Engineer: The site on KdsC, a bacterial 3-deoxy-D-manno-octulosonate 8-phosphate phosphatase, mixes hydrophobic side chains, charges and exposed backbone. How does a nanobody cover the greasy parts while replacing the water that the polar groups lose?

The target sequence is: MYNGLTERARAIRMVITDCDGVLTDNGVYYGAEGEILKRFSIRDGMGVERLRTLAGIATGIVTGEQSPSIRRRAEKLGIEECHLGISDKAAVLQSIACRRTLPLAAIAYIGDDINDLGAMSLAGLCACPTDALPEVKNRADFICTQAGGHGAFREFAELILAAHIKS

The starting nanobody is: QVQLVESGGGLVQAGGSLRLSCAASGITVSDFNMAWYRQDPGKQRALVARITPEGYLRYDDSVKGRFTISRDNAKNTVHLQMNSLKPEDTAVYYCNAAAFRLLEEYWGQGTQVTVSS

Backbone model:
């Protein structure tokens, strides 16, 4: 059995993403009461939809953030695995795999910062946006050409989808 | 047609060094994720080292500090310098070229590395 990048992409049955720096541009809007808003890309939302409808691939979010806007976005997109306030993303990735009876080889992960490296090391396929930290780019199987919050998730989703369709 | 031809394998004593080479034709190595994989008998192929078109490097933890992947764009070749070799490095080593965005992936036929104690 060959374990190259294309073969690993074909094995993916679930995509887990960080939120800030992947689904967002790491920008936060603060007012007097604290964080007000996060901005999400509509293109990334279509990536979630296309993975689900064309390949039966679910999407999940794992983030250290507690922001209510993340939960609302996940609800809008039909994302059932929405894990907020997480300090150990690798542990949550393993828990998701166990509950869904998936090998870690069937899980893709996209992250942008040092706290993603543990989860990236466990996933069967890992990626990062073009504006991820250099250490994260070294670990990634695929470095997106798009930045976080500007289509990076969608780019990764489409590459996984293409591997499932072309096979 | 695309070909990846490995060379430089062989028998070496523990603590020694080898330099593997992968000569590519039909592709330009600087456009591909170039990698070395190895396969122990009865096991799946495992990534050893990878270099992206942008120059980002990845190594398996077991070879960090001992192995170095490099690319020579002028000669369209990729190398794996293997130092401080251990018996557990014994495997067939494969050159891999992947342009994931284009769903192109190519493999060499492999070269045997045997490290005696």
């Amino acid at each position: 059995m060959y374990n190259g990048l294309t073969e690993r992409a074909r094995a993916i049955r679930m995509v887990i993403t960080d939120c800030d720096g992947v689904l967002t541009d790491n920008g936060v809007y603060y007012g007097a009461e604290g964080e007000i808003l996060k901005r999400f890309s509509i293109r990334d939302g279509m990536g979630v939809e296309r993975l689900r409808t064309l390949a039966g691939i679910a999407t999940g979010i794992v983030t250290g953030e507690q922001s209510p806007s993340i939960r609302r976005r996940a609800e809008k997109l039909g994302i059932e695995e929405c894990h907020l306030g997480i300090s150990d993303k690798a542990a949550v990735l393993q828990s998701i795999a166990c509950r869904r009876t998936l090998p870690l080889a069937a899980i893709a992960y996209i992250g942008d910062d040092i706290n993603d490296l543990g989860a990236m090391s466990l996933a069967g396929l890992c990626a990062c946006p073009t504006d991820a930290l250099p250490e994260v780019k070294n670990r990634a199987d695929f470095i997106c050409t798009q930045a976080g919050g500007h289509g990076a998730f969608r780019e990764f989703a489409e590459l996984i989808l293409a591997a499932h369709i072309k096979s | 047609q695309v070909q990846l031809v490995e060379s430089g394998g062989g028998l070496v004593q523990a603590g020694g060094s080898l330099r593997l080479s992968c000569a590519a034709s039909g592709i330009t190595v600087s456009d591909f994720n170039m990698a070395w994989y190895r396969q122990d008998p009865g096991k799946q192929r495992a990534l050893v080292a990878r270099i992206t078109p942008e120059g980002y490097l990845r190594y398996d933890d077991s070879v960090k500090g001992r192995f170095t992947i490099s690319r020579d764009n002028a000669k369209n070749t990729v190398h794996l310098q293997m130092n401080s070799l251990k018996p557990e490095d014994t495997a067939v080593y494969y050159c891999n070229a992947a342009a994931f965005r284009l769903l192109e992936e190519y493999w060499g036929q492999g070269t045997q590395v045997t490290v005696s104690s």

Analyst: The structures and outcomes here are all predicted computationally, not measured by experiment. Numbering is sequential along each chain, with no antibody scheme. At the start, the binder's CDR2 lies along target K137 to I143, its CDR3 reaches the area around target L5, F142 and L159, and its framework meets the target's N-terminus. Each variant is made from, and compared with, the best design so far.

Engineer: What do L57→I, A99→D and R101→Y do in the binder?

Analyst: The calculation shows no real preference. Position 57 keeps its backbone hydrogen bond to target N138, and 99 has no steady contact either way. Y101 still rests on target F142 and L159, trading arginine's salt bridge with target E155 for packing and a hydrogen bond, perhaps an even exchange. The starting design stays.

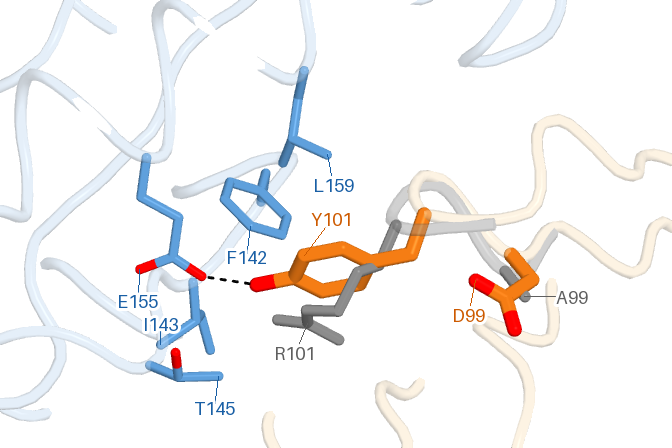
R101→Y and A99→D are shown with target F142, E155 and L159, with old side chains gray, new ones orange and target residues blue. Dashes in these pictures mark polar contacts in a single prediction; the description keeps to bonds found in a majority of the models.

Engineer: What about F100→L with L102→S?

Analyst: That pair is disfavored. Binder F100 sits against target L5, A9, L125, F142 and L159, while binder L102 has no stable partner. The variant cannot be placed reliably, so its contacts are unknown and neither substitution can be singled out.

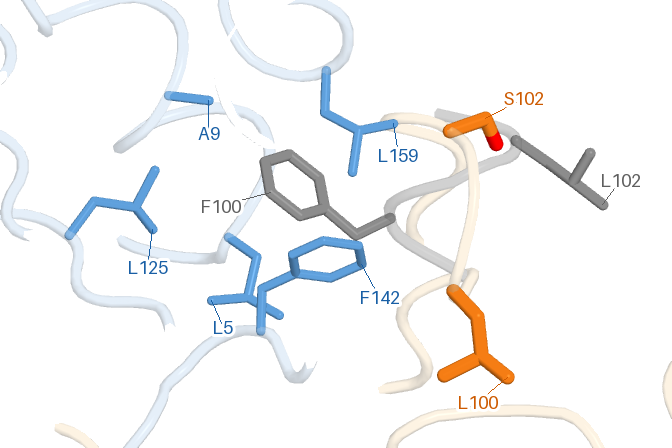
F100→L and L102→S are overlaid on the earlier pose, with target L5, L125, F142 and L159.

Engineer: And R50→D with E105→W?

Analyst: The calculation strongly disfavors it. Binder R50 hydrogen-bonds to the backbone of target N138 and A140, and binder E105 to that of target L5 and T6. No dependable pose emerges, but aspartate cannot donate to carbonyls as arginine does, and tryptophan lacks glutamate's acceptors.

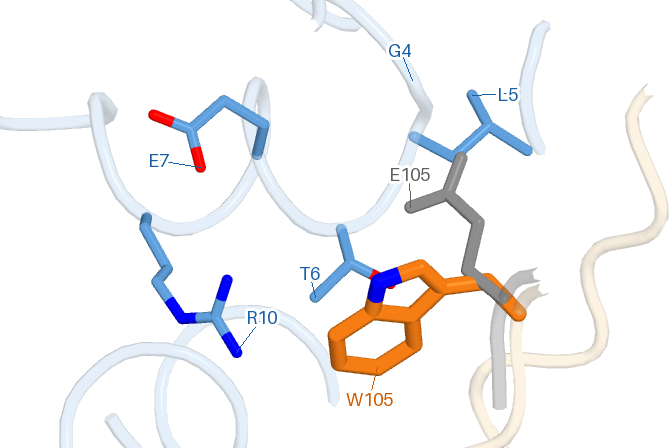
E105→W is overlaid on the earlier pose, with target G4, L5 and T6.

Engineer: How do Y56→W and R58→W fare?

Analyst: Together they are disfavored. Binder Y56 hydrogen-bonds to target K137, and binder R58 forms a salt bridge with target D141. The new arrangement is uncertain, though exchanging a hydroxyl and a charge for bulky rings plausibly suits this polar stretch poorly.

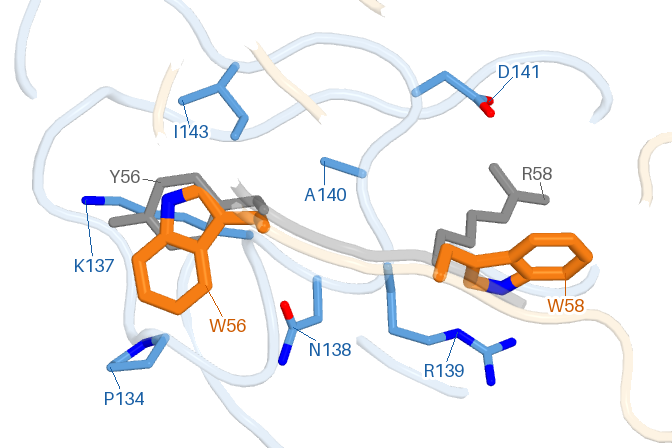
Y56→W and R58→W appear with target K137, N138, R139 and D141.

Engineer: What does R101→K do alone?

Analyst: It is neither favored nor disfavored. Lysine keeps the salt bridge with target E155 but gives up packing against target F142 and L159, which suggests that this packing adds little. The starting design remains the best design so far.

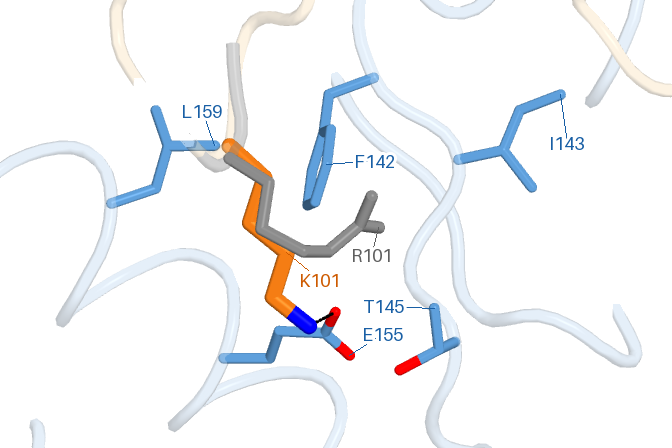
R101→K is shown with target F142, E155 and L159.

Engineer: Suppose the substitutions are T52→N, P53→S and A98→P.

Analyst: This variant is disfavored. Binder T52 only grazes target I143, binder A98 grazes target L5, and P53 has no steady contact. With no trustworthy new pose, contacts don't explain the result, although removing one proline and adding another could reshape the loops.

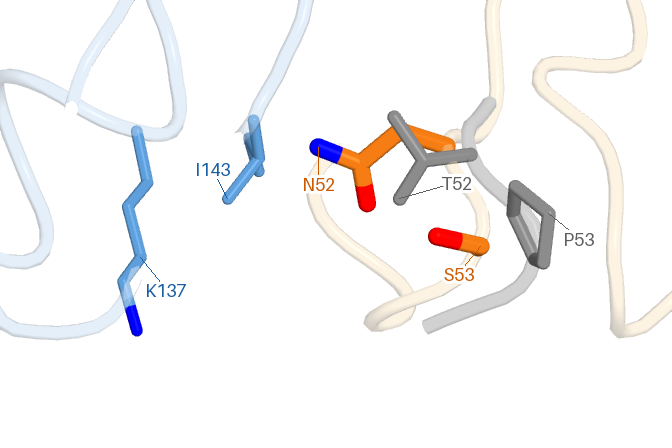
T52→N and P53→S appear with target K137 and I143.

Engineer: And L57→N with R101→Y?

Analyst: They come out about level and are not kept. The backbone bond from 57 to target N138 survives. Y101 lies against target F142 and T145, without arginine's salt bridge, and binder Y56 loses its hydrogen bond to target K137.

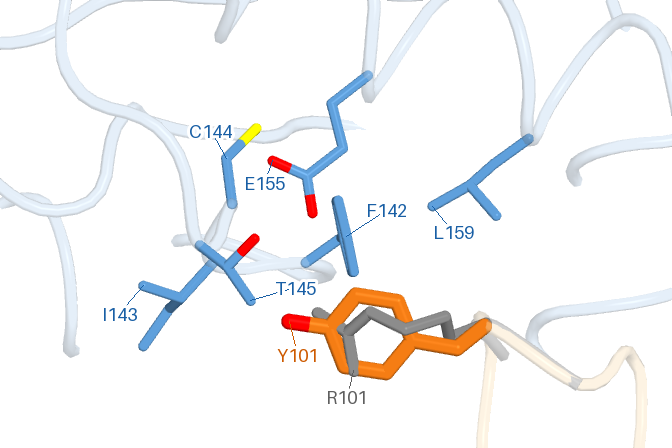
R101→Y is shown with target F142, T145 and E155.

Engineer: What happens with A99→D and L102→K?

Analyst: The calculation favors the pair, making this the best design so far. Neither position steadily touches the target before or after, so contacts offer no explanation. Charged side chains may suit exposed loop positions, but neither substitution is tested alone.

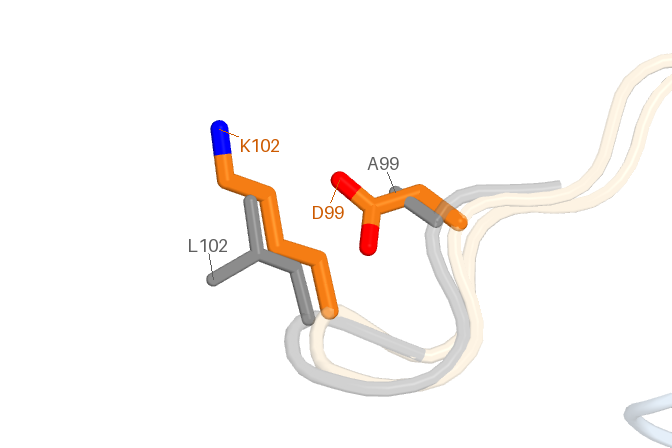
L102→K and A99→D are shown, with no target residue close enough to draw.

Engineer: From there, what about L57→Q?

Analyst: It makes little difference, and leucine stays. The hydrogen bond to target N138 uses the binder's backbone, which probably explains the indifference to the side chain.

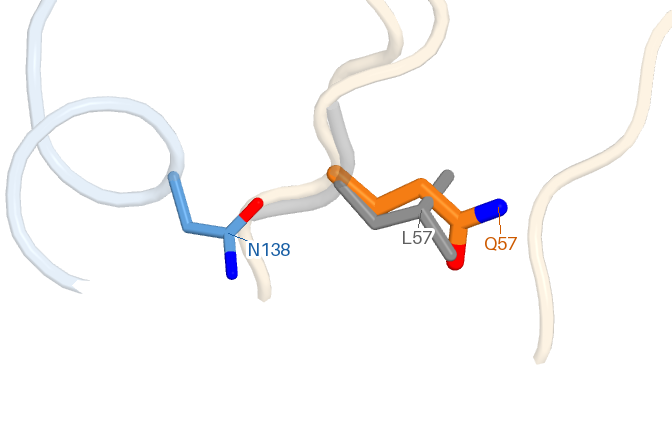
L57→Q appears with target N138.

Engineer: How about T52→D with Y56→W?

Analyst: That is strongly disfavored. Binder Y56 fits against target K137, N138 and I143, while binder T52 only brushes the last of these. The variant has no reliable pose. Both variants carrying W56 lose, hinting at a poor fit for the larger ring, but D52 could contribute.

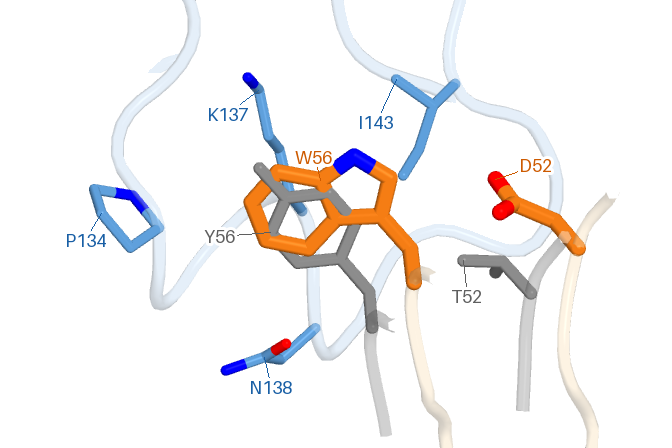
Y56→W and T52→D are shown with target P134, K137, N138 and I143.

Engineer: And R50→Y with E105→G?

Analyst: The calculation disfavors them by a wide margin. The new contacts are unresolved, but glycine has no side chain to bond with target L5 and T6, and tyrosine is unlikely to bridge target N138 and A140 as arginine does. Either loss could be responsible.

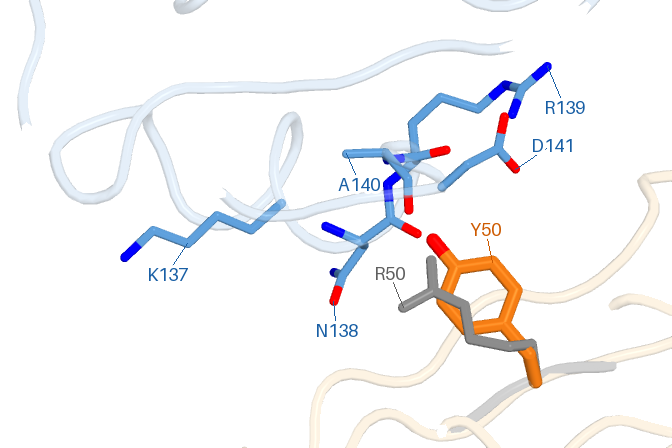
R50→Y is overlaid on the earlier pose, with target N138, R139 and A140.

Engineer: What does F100→R do?

Analyst: It is strongly disfavored. Phenylalanine covers target A9, L125, F142 and L159. The variant's placement is uncertain, but burying a charge among those hydrophobic residues is the likely cost.

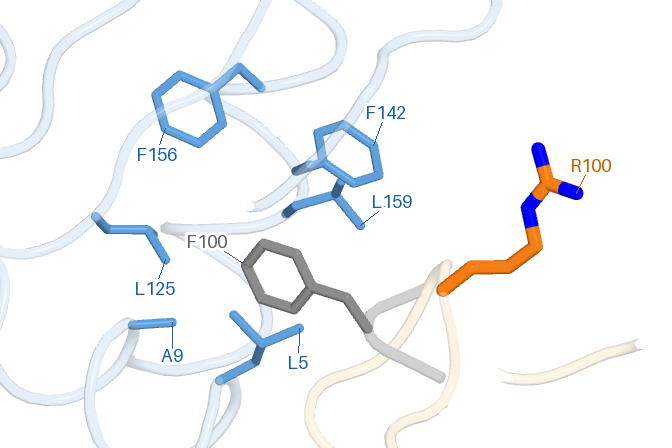
F100→R is overlaid on the earlier pose, with target A9, L125, F142 and L159.

Engineer: What about L57→I, R101→P and L103→F?

Analyst: The trio is favored, and all three carry forward. Binder L103 touches target A162 and A163, whereas F103 also reaches target T6, L159 and K166. P101 keeps contact with target F142 but loses the bonds to target I143 and E155, and I57 keeps its backbone bond. Binder E105 loses contact with target G4 and its bond to target L5, while binder R58 moves away from the like-charged target R8. Broader packing or a stiffer loop may outweigh the losses, though no substitution is isolated.

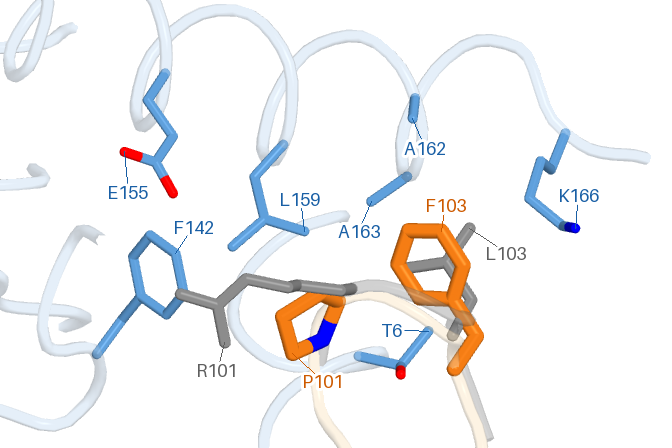
L103→F and R101→P appear with target T6, F142, L159, A163 and K166.

Engineer: And F100→L on this background?

Analyst: The calculation favors it, giving a new best design so far. Leucine keeps target L5 and L159, adds T6, and releases A9, L125 and F142. Binder A98 now packs against target L5 and binder E105 regains target G4, though binder F103 leaves target L159 and binder R58 again nears target R8. The smaller side chain may let the loop settle differently. Its earlier loss comes with L102→S and different neighbours, so context seems to matter.

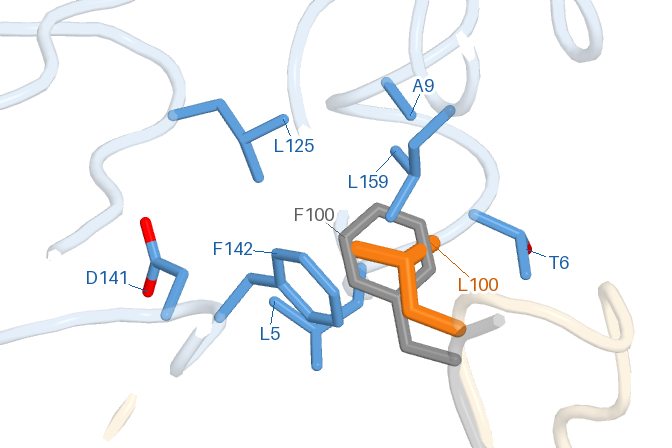
F100→L is shown with target L5, T6, F142 and L159.

Engineer: How do P101→M and E105→S fare?

Analyst: They are heavily disfavored. Binder P101 rests on target F142, and binder E105 bonds to target L5 and T6. No pose is dependable, but serine may be too short to keep those bonds, and methionine may loosen the loop.

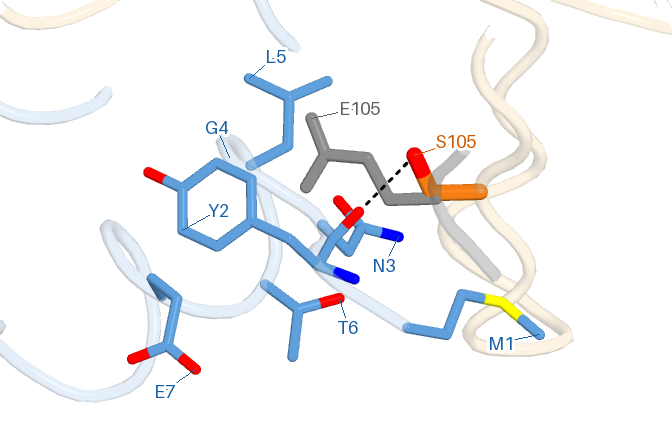
E105→S appears with target G4, L5 and T6.

Engineer: What about Y56→Q, A98→F and F103→G?

Analyst: The calculation strongly disfavors this variant. Q56 keeps only target I143, losing P134, K137 and N138, and binder R50 and I57 lose their bonds to target N138. G103 gives up target A163 and scarcely reaches T6. F98 adds target L159, but this and a few gains elsewhere apparently cannot offset the losses in both loops.

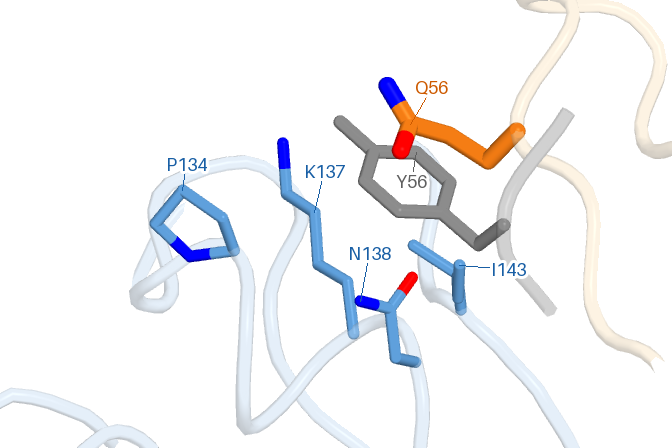
Y56→Q is shown with target P134, K137, N138 and I143.

Engineer: And T52→I alone?

Analyst: It is disfavored. Isoleucine packs against target I143, which threonine only skims, and binder N33 gains contact with target L5. Those gains don't explain the loss; perhaps threonine's hydroxyl helps shape CDR2.

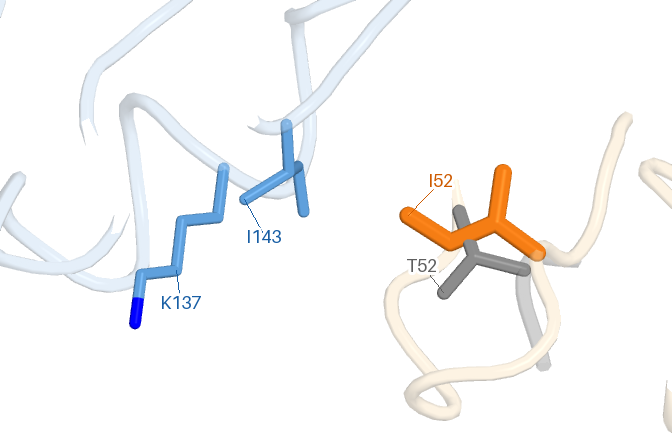
T52→I appears with target K137 and I143.

Engineer: What do I57→Q and R58→D do?

Analyst: The pair is strongly disfavored. Binder R58, despite lying near target R8 and R139, bonds to the R139 backbone and pairs with target D141. D58 makes neither interaction, and binder Y56 slips off target P134. Q57 keeps its backbone bond and is neutral in an earlier variant, so the charge reversal is the likelier cause.

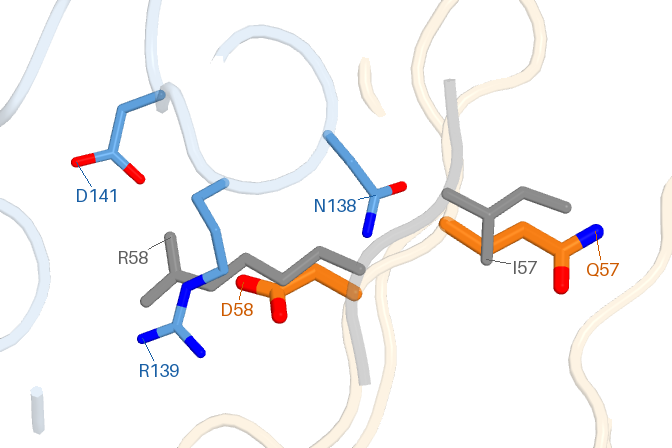
R58→D and I57→Q are shown with target N138, R139 and D141.

Engineer: Which design is best overall?

Analyst: The one carrying L57→I, A99→D, F100→L, R101→P, L102→K and L103→F. The calculation strongly favors it over the start and models its interface with confidence, though real binding is unknown.

Its sequence is: QVQLVESGGGLVQAGGSLRLSCAASGITVSDFNMAWYRQDPGKQRALVARITPEGYIRYDDSVKGRFTISRDNAKNTVHLQMNSLKPEDTAVYYCNAADLPKFEEYWGQGTQVTVSS

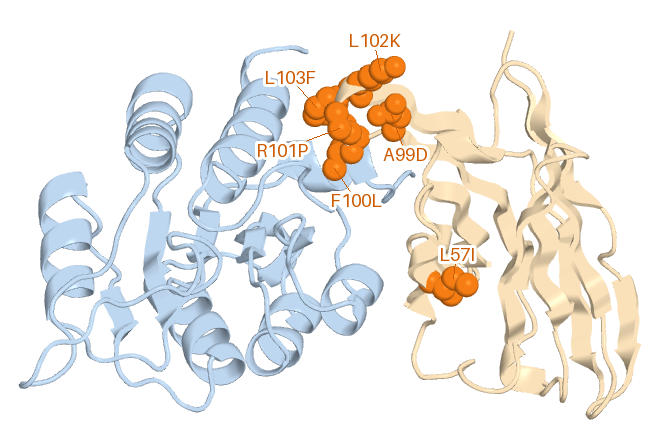
The final complex shows the target in pale blue and the binder in pale orange, with side chains that differ from the start as orange spheres.

Engineer: So what does this target want from a binder?

Analyst: The predictions favor polar anchors flanking a hydrophobic CDR3. On one side, binder R50 and R58 donate hydrogen bonds to the backbone of target N138 to A140, R58 pairs with target D141, and binder Y56 offers a ring and a hydroxyl to target K137. On the other, binder E105 bonds to target L5 and T6, while framework Q44, R45 and W107 cover the target's N-terminus. The anchors at 50, 56, 58 and 105 change only in combinations, so their individual importance is inferred.

Between them, the predictions favor a hydrophobic residue at binder position 100, with leucine preferred alongside P101 and F103. Positions 57 and 101 tolerate several side chains, and 99 and 102 accept charges. The calculation argues against arginine at 100, isoleucine at 52, and replacing the anchors, even where nearby target arginines make an acid at 58 look attractive.